User: A tryptophan sits on a strand in the binding site of this phage head-tail adaptor from a Phycisphaerales bacterium.

Target: MRAGKLRHRIELQSVGRAKADDGQSIETFTTYATVWADIKPMRGAEAIEAQQQSGQNWFKITVRYNASINIKDRIAFKSRVFEVNYALDFEERKIFQELTCTEIV

Starting minibinder: SRYFRRQLYKYLFNYTFRRIQYYKRKYWRYVAEGKSKKKIKKIDEKLDILQKELQELFQLLQESNQ

In silico complex, binder last:
Amino acid sequence: MRAGKLRHRIELQSVGRAKADDGQSIETFTTYATVWADIKPMRGAEAIEAQQQSGQNWFKITVRYNASINIKDRIAFKSRVFEVNYALDFEERKIFQELTCTEIV
Amino acid sequence: SRYFRRQLYKYLFNYTFRRIQYYKRKYWRYVAEGKSKKKIKKIDEKLDILQKELQELFQLLQESNQ
Repeated sequence: MRAGKLRHRIELQSVGRAKADDGQSIETFTTYATVWADIKPMRGAEAIEAQQQSGQNWFKITVRYNASINIKDRIAFKSRVFEVNYALDFEERKIFQELTCTEIV
Repeated sequence: SRYFRRQLYKYLFNYTFRRIQYYKRKYWRYVAEGKSKKKIKKIDEKLDILQKELQELFQLLQESNQ
């Protein structure tokens, strides 16, 4: 995978705690990094199987390897938000990693 | 058979994925509620185990597709 294919800026977010106006604690997601990424909808047999199982649209988001990324994170891109379902180092060389994500609508 | 084995891996993948969603939502909720670090760490450890299982199942599914 060549770095020139990572052309979108995305925000990596982790969960935190915030206070609502009534004083109750609510979850919030705070950006901890902004990175270059490639974003593609999942296609073919893999996409059909994943969509059938979750009922949501799935995406492959490719970034440079980051050991801190995990399935508890969210991704923001423009006004779109994605949940990270799993992360793979598809070349096992810790250069790029593929995040399998679903978009929150 | 290869077909049966692939159907078994699909079932296990979906089951593991749904367990991940459950514990991920619980993790987020516990962080927001300010639960103890010990309770949050237990969920985090469970998620690590489940993520590894999901990755293994995903590779088994890809290999069975050949």

How do they meet?

Advisor: That tryptophan, the target's Trp58, lies against Phe17 on the binder's first helix. The second helix reaches the target's Ile71, Lys72 and Tyr86. All structures and outcomes here are computed, not measured. Each round mutates the baseline, the best binder so far.

User: After p.Trp28Tyr, how well does it bind?

Advisor: Probably better than before, so this becomes the baseline. On the first helix, tyrosine keeps tryptophan's contacts with the target's Val15 and Phe29 and its hydrogen bond to the Lys72 backbone. It trades Arg74 and Glu83 for packing against Glu27 and Lys72. The smaller ring may settle more easily here.

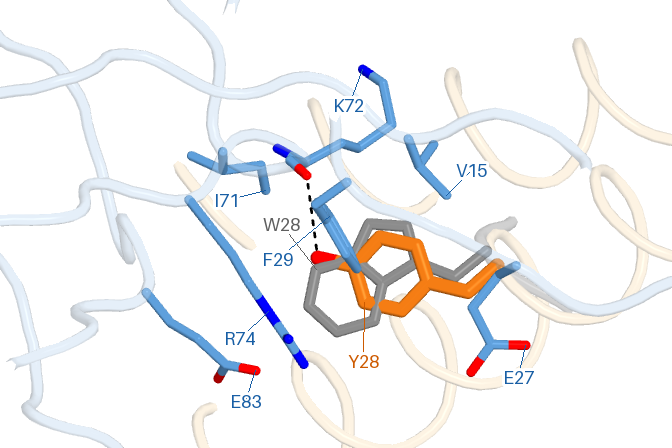
Position 28 with p.Trp28Tyr near target Val15, Phe29 and Lys72, the old side chain gray, the new orange and the target blue. The close-ups each come from a single predicted structure, whose polar contacts are dashed; only those that persist from model to model count as bonds in the text.

User: Does p.Asn14Gln make it a better binder?

Advisor: No, it's predicted to be no different, and the baseline stays. Both amides rest against the target's Gln53, so the extra length seems to add little.

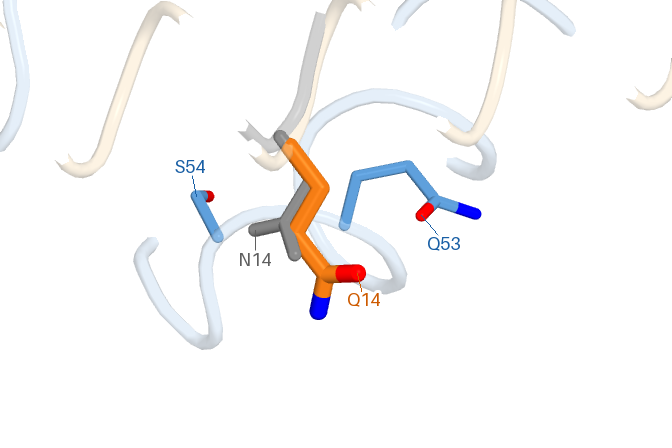
The p.Asn14Gln site beside target Gln53 and Ser54.

User: With p.Phe58Met and p.Gln62Met, does it bind more tightly than the baseline?

Advisor: Yes, more tightly in the prediction, and both carry forward. On the second helix, position 58 leaves the target's Met42 and Tyr86 for Glu46 and Ala50, while position 62 adds Ala45 and Glu49 to its Glu46 contact. Flexible, nonpolar methionines plausibly suit this target helix's alanines and glutamate stems, though neither can be credited alone.

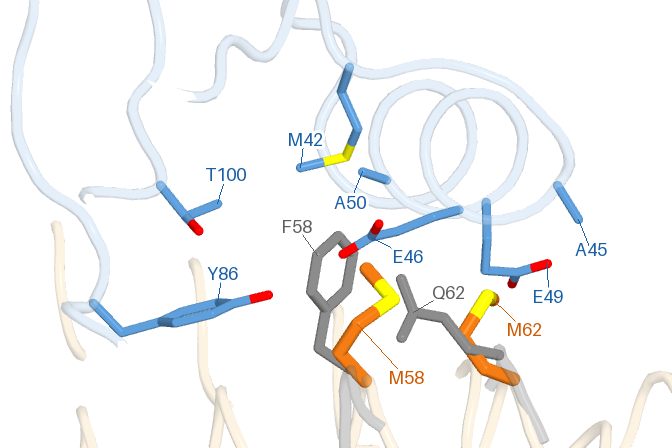
The p.Phe58Met and p.Gln62Met sites near target Ala45, Glu46, Glu49 and Ala50.

User: Is the variant with p.Asn14Gly and p.Arg19Gln a weaker or stronger partner?

Advisor: Stronger, the model suggests, making it the new baseline. Glycine loses asparagine's hydrogen bond to the target's Gln53 backbone and only grazes that residue. Position 19 has no lasting target contact either way. The binder's Phe13 gains the target's Ala50, but the contacts don't clearly explain the improvement.

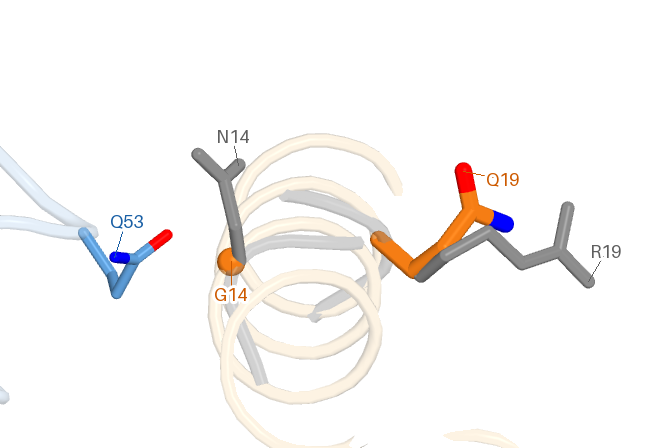
The p.Asn14Gly and p.Arg19Gln sites, with target Gln53.

User: After p.Tyr27Trp and p.Tyr28Phe, how well does it bind?

Advisor: Probably less well, so neither is kept. Position 27 still touches the target's Val15 and Lys72, but Phe28 abandons Val15, Phe29 and the Lys72 hydrogen bond, shifting toward Arg17, Ser25 and Ile26. The binder's Val31 and Ala32 lose contacts too, suggesting that this end of the helix slips.

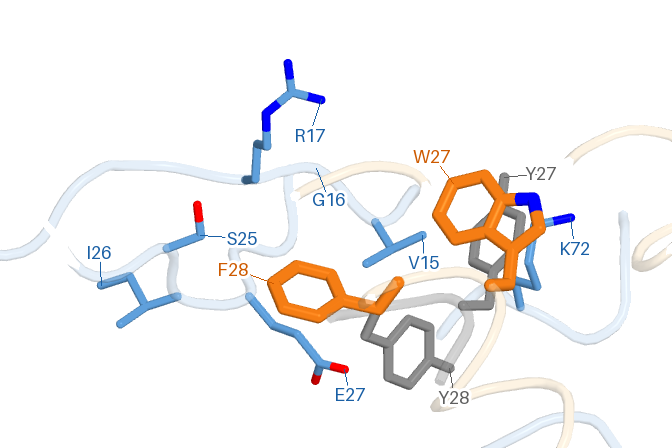
The p.Tyr27Trp and p.Tyr28Phe sites near target Val15, Arg17, Glu27 and Lys72.

User: Does p.Lys24Arg improve it?

Advisor: No, the prediction is about level, and lysine stays. Arginine keeps the hydrogen bonds to the target's Ile71 and Val84 backbones, adding a Glu83 salt bridge and an Asn85 hydrogen bond but losing packing on Ile71. The cost of shedding water may offset the new polar contacts.

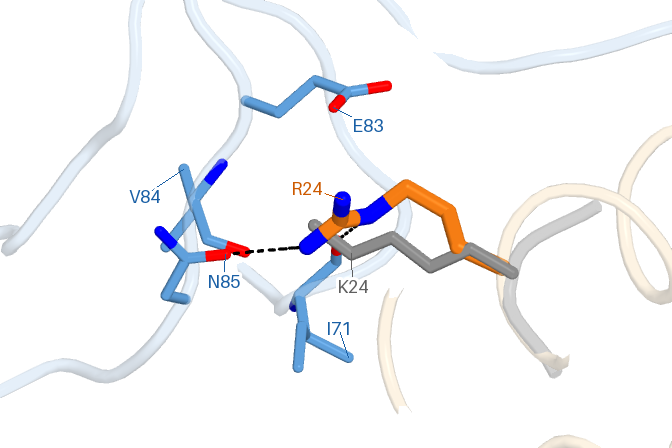
The p.Lys24Arg site among target Ile71, Glu83, Val84 and Asn85.

User: Do p.Ala32Pro and p.Asp44Glu give tighter binding?

Advisor: No, predicted binding is far poorer, with no reliable pose, and both are dropped. In the baseline, Ala32 fits against the target's Ile26 and Glu27 and hydrogen-bonds through its backbone to Arg17, while Asp44 pairs with the target's Lys72. Glutamate keeps the charge, so helix-distorting proline is the likelier culprit, though that isn't isolated.

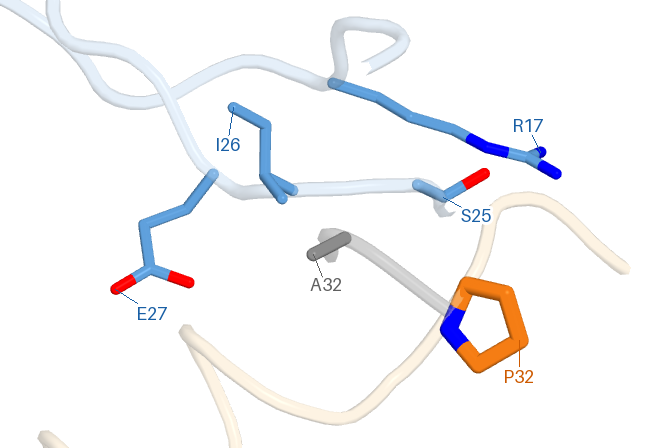
The p.Ala32Pro site laid onto the baseline pose, near target Arg17, Ile26 and Glu27.

User: Is the partner with p.Phe17Glu and p.Gln55Met weaker or stronger?

Advisor: Much weaker, the model suggests, so the baseline stands. Phe17 nestles among the target's Ser54, Gln56, Trp58, Asn85 and Thr102, whereas glutamate keeps only Trp58. Position 55 touches the target's Tyr86 either way. Replacing a well-packed ring with a charge probably does most of the damage.

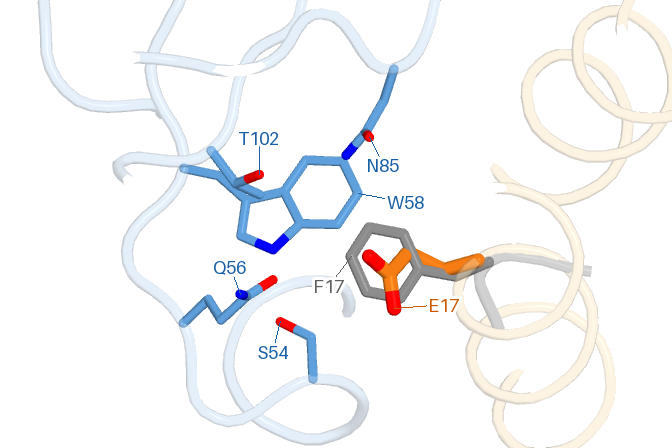
The p.Phe17Glu site among target Ser54, Gln56, Trp58, Asn85 and Thr102.

User: After p.Phe17Tyr and p.Lys24Met, how well does it bind?

Advisor: Probably far less well; the model cannot place it confidently, and neither is kept. Tyrosine's hydroxyl may crowd the pocket by the target's Trp58, and methionine cannot replace lysine's hydrogen bonds to the target backbone. Either could be responsible.

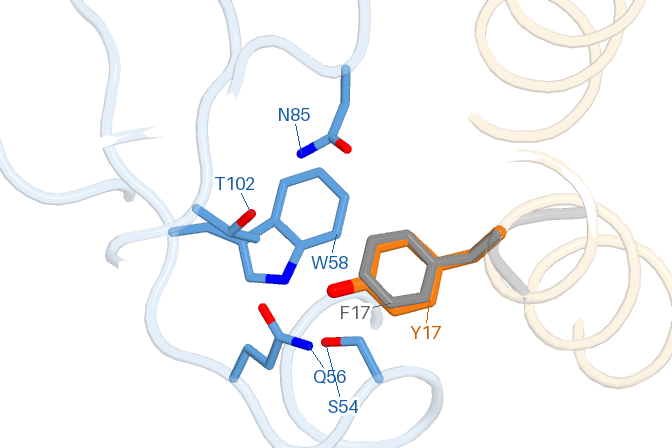
The p.Phe17Tyr site laid onto the baseline pose, near target Trp58 and Asn85.

User: Do p.Phe13Val and p.Asp44Tyr make a better binder?

Advisor: No, it's predicted to be much the same, so the baseline remains. Valine keeps the target's Gln53 but loses Ala50 and Trp58. Tyrosine exchanges the salt bridge with the target's Lys72 for packing on Asn70 and Lys72. Both positions seem tolerant, unless the effects cancel.

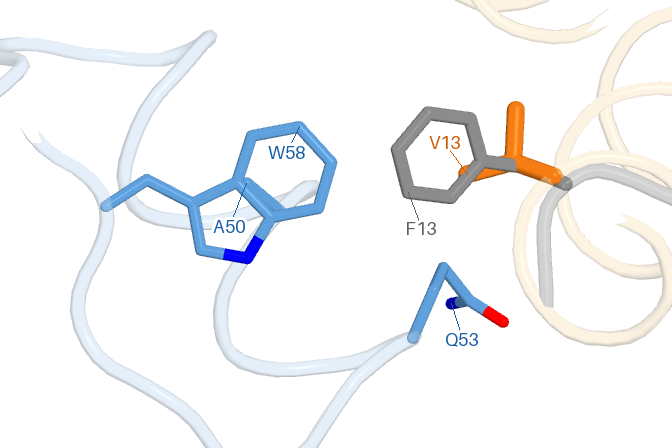
The p.Phe13Val site beside target Ala50, Gln53 and Trp58.

User: Does the p.Ala32Tyr variant bind more tightly?

Advisor: No, far less tightly by prediction, with no dependable pose, so alanine stays. This lone mutation isolates position 32. Its backbone comes close enough to bond with the target's Arg17, which probably leaves no room for a large ring.

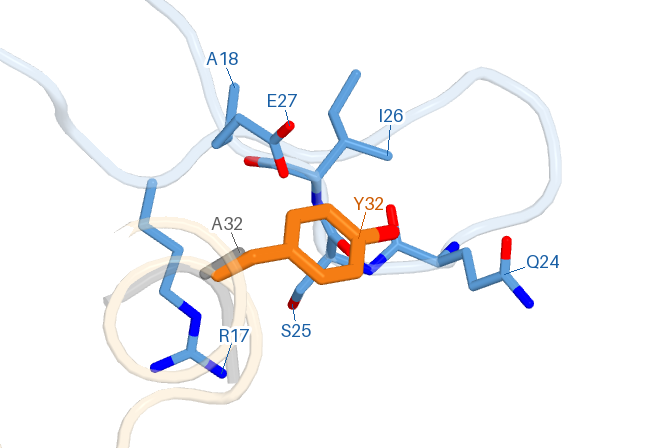
The p.Ala32Tyr site laid onto the baseline pose, near target Arg17, Ile26 and Glu27.

User: With p.Tyr27Phe and p.Tyr28Glu, is it a weaker or stronger partner?

Advisor: Apparently neither, by prediction, and the baseline holds. Phe27 preserves the contacts with the target's Val15 and Lys72. Glu28 loses the Lys72 hydrogen bond and approaches the target's like-charged Glu27 and Glu83, which would usually be costly. Unlike Phe28 earlier, it still touches Val15 and Phe29, so staying in place may matter more than having a ring.

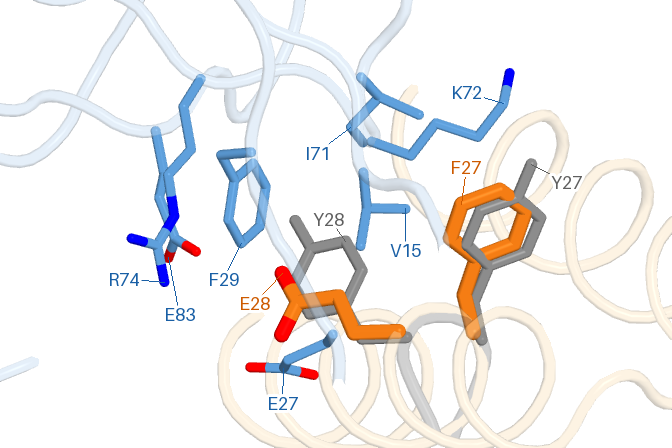
The p.Tyr27Phe and p.Tyr28Glu sites near target Val15, Glu27, Phe29 and Glu83.

User: After p.Met62Lys, how well does it bind?

Advisor: Probably about as well, and methionine stays. Lysine keeps the target's Glu46 but loses Ala45 and Glu49, forming no salt bridge. Methionine's wider contact therefore seems dispensable.

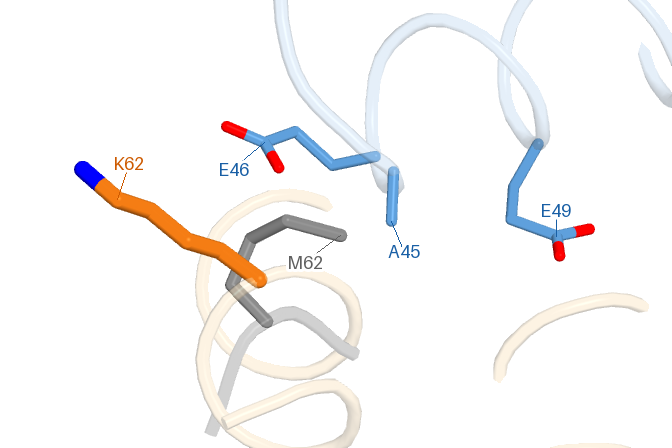
The p.Met62Lys site beside target Ala45, Glu46 and Glu49.

User: Do p.Gln51Leu and p.Leu54Lys make it better?

Advisor: No, far worse in the prediction, and both are discarded. On the second helix, position 51 moves from the target's Ile71 to Tyr86, while position 54 loses Tyr86 and merely brushes Asn85. The binder's Phe13 and Phe17 also lose contacts. A charge replacing leucine may unsettle this nonpolar patch.

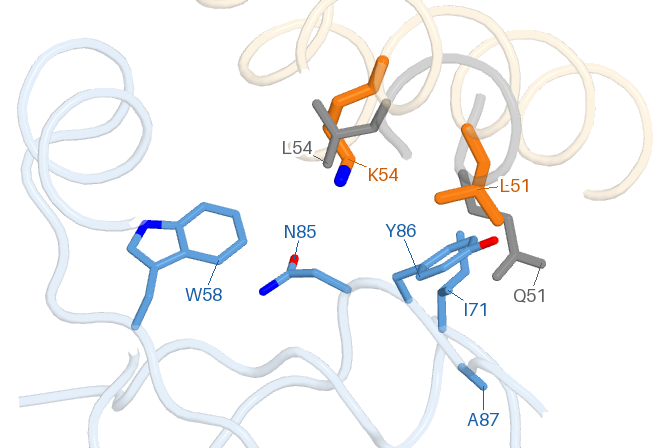
The p.Gln51Leu and p.Leu54Lys sites near target Ile71, Asn85 and Tyr86.

User: With p.Leu61Lys and p.Met62Asn, does it bind more tightly?

Advisor: No, it's expected to bind far less tightly, so neither is kept. Lys61 forms a salt bridge with the target's Glu49, which leucine hardly reaches. But Asn62 has no lasting target contact, and the binder's Met58 loses the target's Ala50. The salt bridge seemingly cannot compensate for the lost packing.

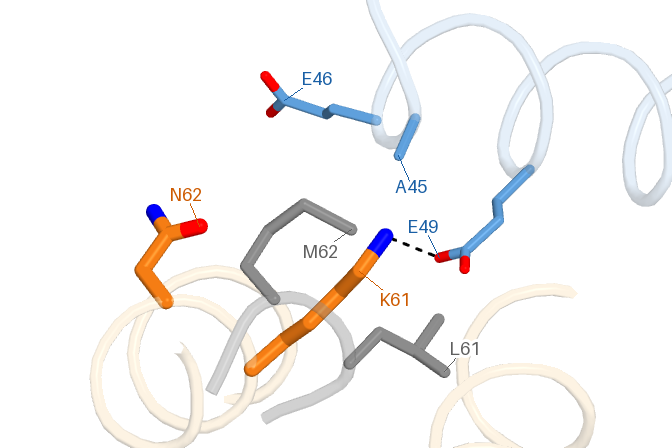
The p.Leu61Lys and p.Met62Asn sites beside target Ala45, Glu46 and Glu49.

User: Do p.Ile20Glu and p.Leu54Glu make a weaker or stronger partner?

Advisor: Much weaker, it appears, with no trustworthy predicted pose, and both are dropped. In the baseline, Ile20 skims the target's Ile71 and Asn85, and Leu54 rests on Tyr86. Burying charges here is probably costly, though position 54 never changes alone.

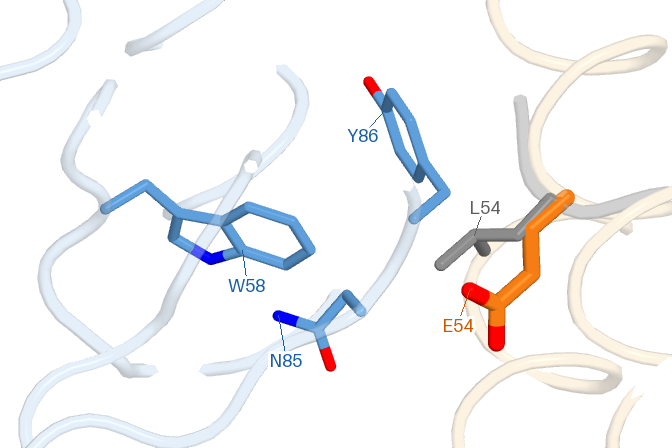
The p.Leu54Glu site laid onto the baseline pose, near target Trp58, Asn85 and Tyr86.

User: Which design comes out best?

Advisor: The one carrying p.Asn14Gly, p.Arg19Gln, p.Trp28Tyr, p.Phe58Met and p.Gln62Met. It is predicted to bind far better than the start, with a confidently modelled interface.

Final binder: SRYFRRQLYKYLFGYTFRQIQYYKRKYYRYVAEGKSKKKIKKIDEKLDILQKELQELMQLLMESNQ

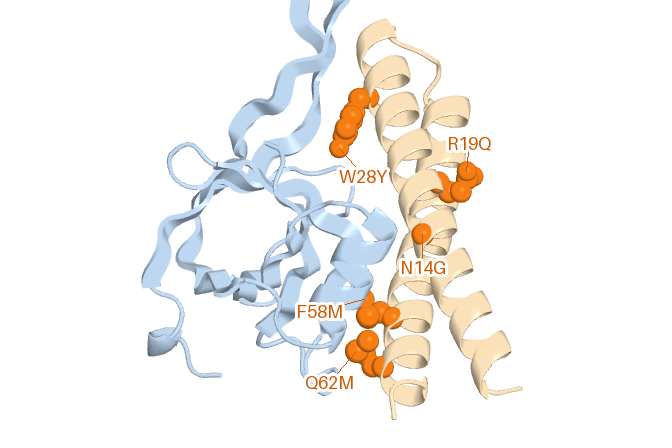
The final complex, target pale blue and binder pale orange, with changed side chains as orange spheres.

User: What does this target want from a binder?

Advisor: On the binder's first helix, the predictions favor phenylalanine at 17 against the target's Trp58, and lysine or arginine at 24 to bond with the Ile71 and Val84 backbones. They favor tyrosine over tryptophan at 28, seated on the target's Val15 and Phe29, and a small residue like alanine at 32.

On the second helix, they favor leucine at 54 against the target's Tyr86, and methionines at 58 and 62 along the target's helix, with lysine tolerated at 62.

They argue against bulk at 32 and, from paired mutations only, against proline there, charges at 17, 20 or 54, and lysine at 61 with asparagine at 62. Extra salt bridges bring no clear predicted gain.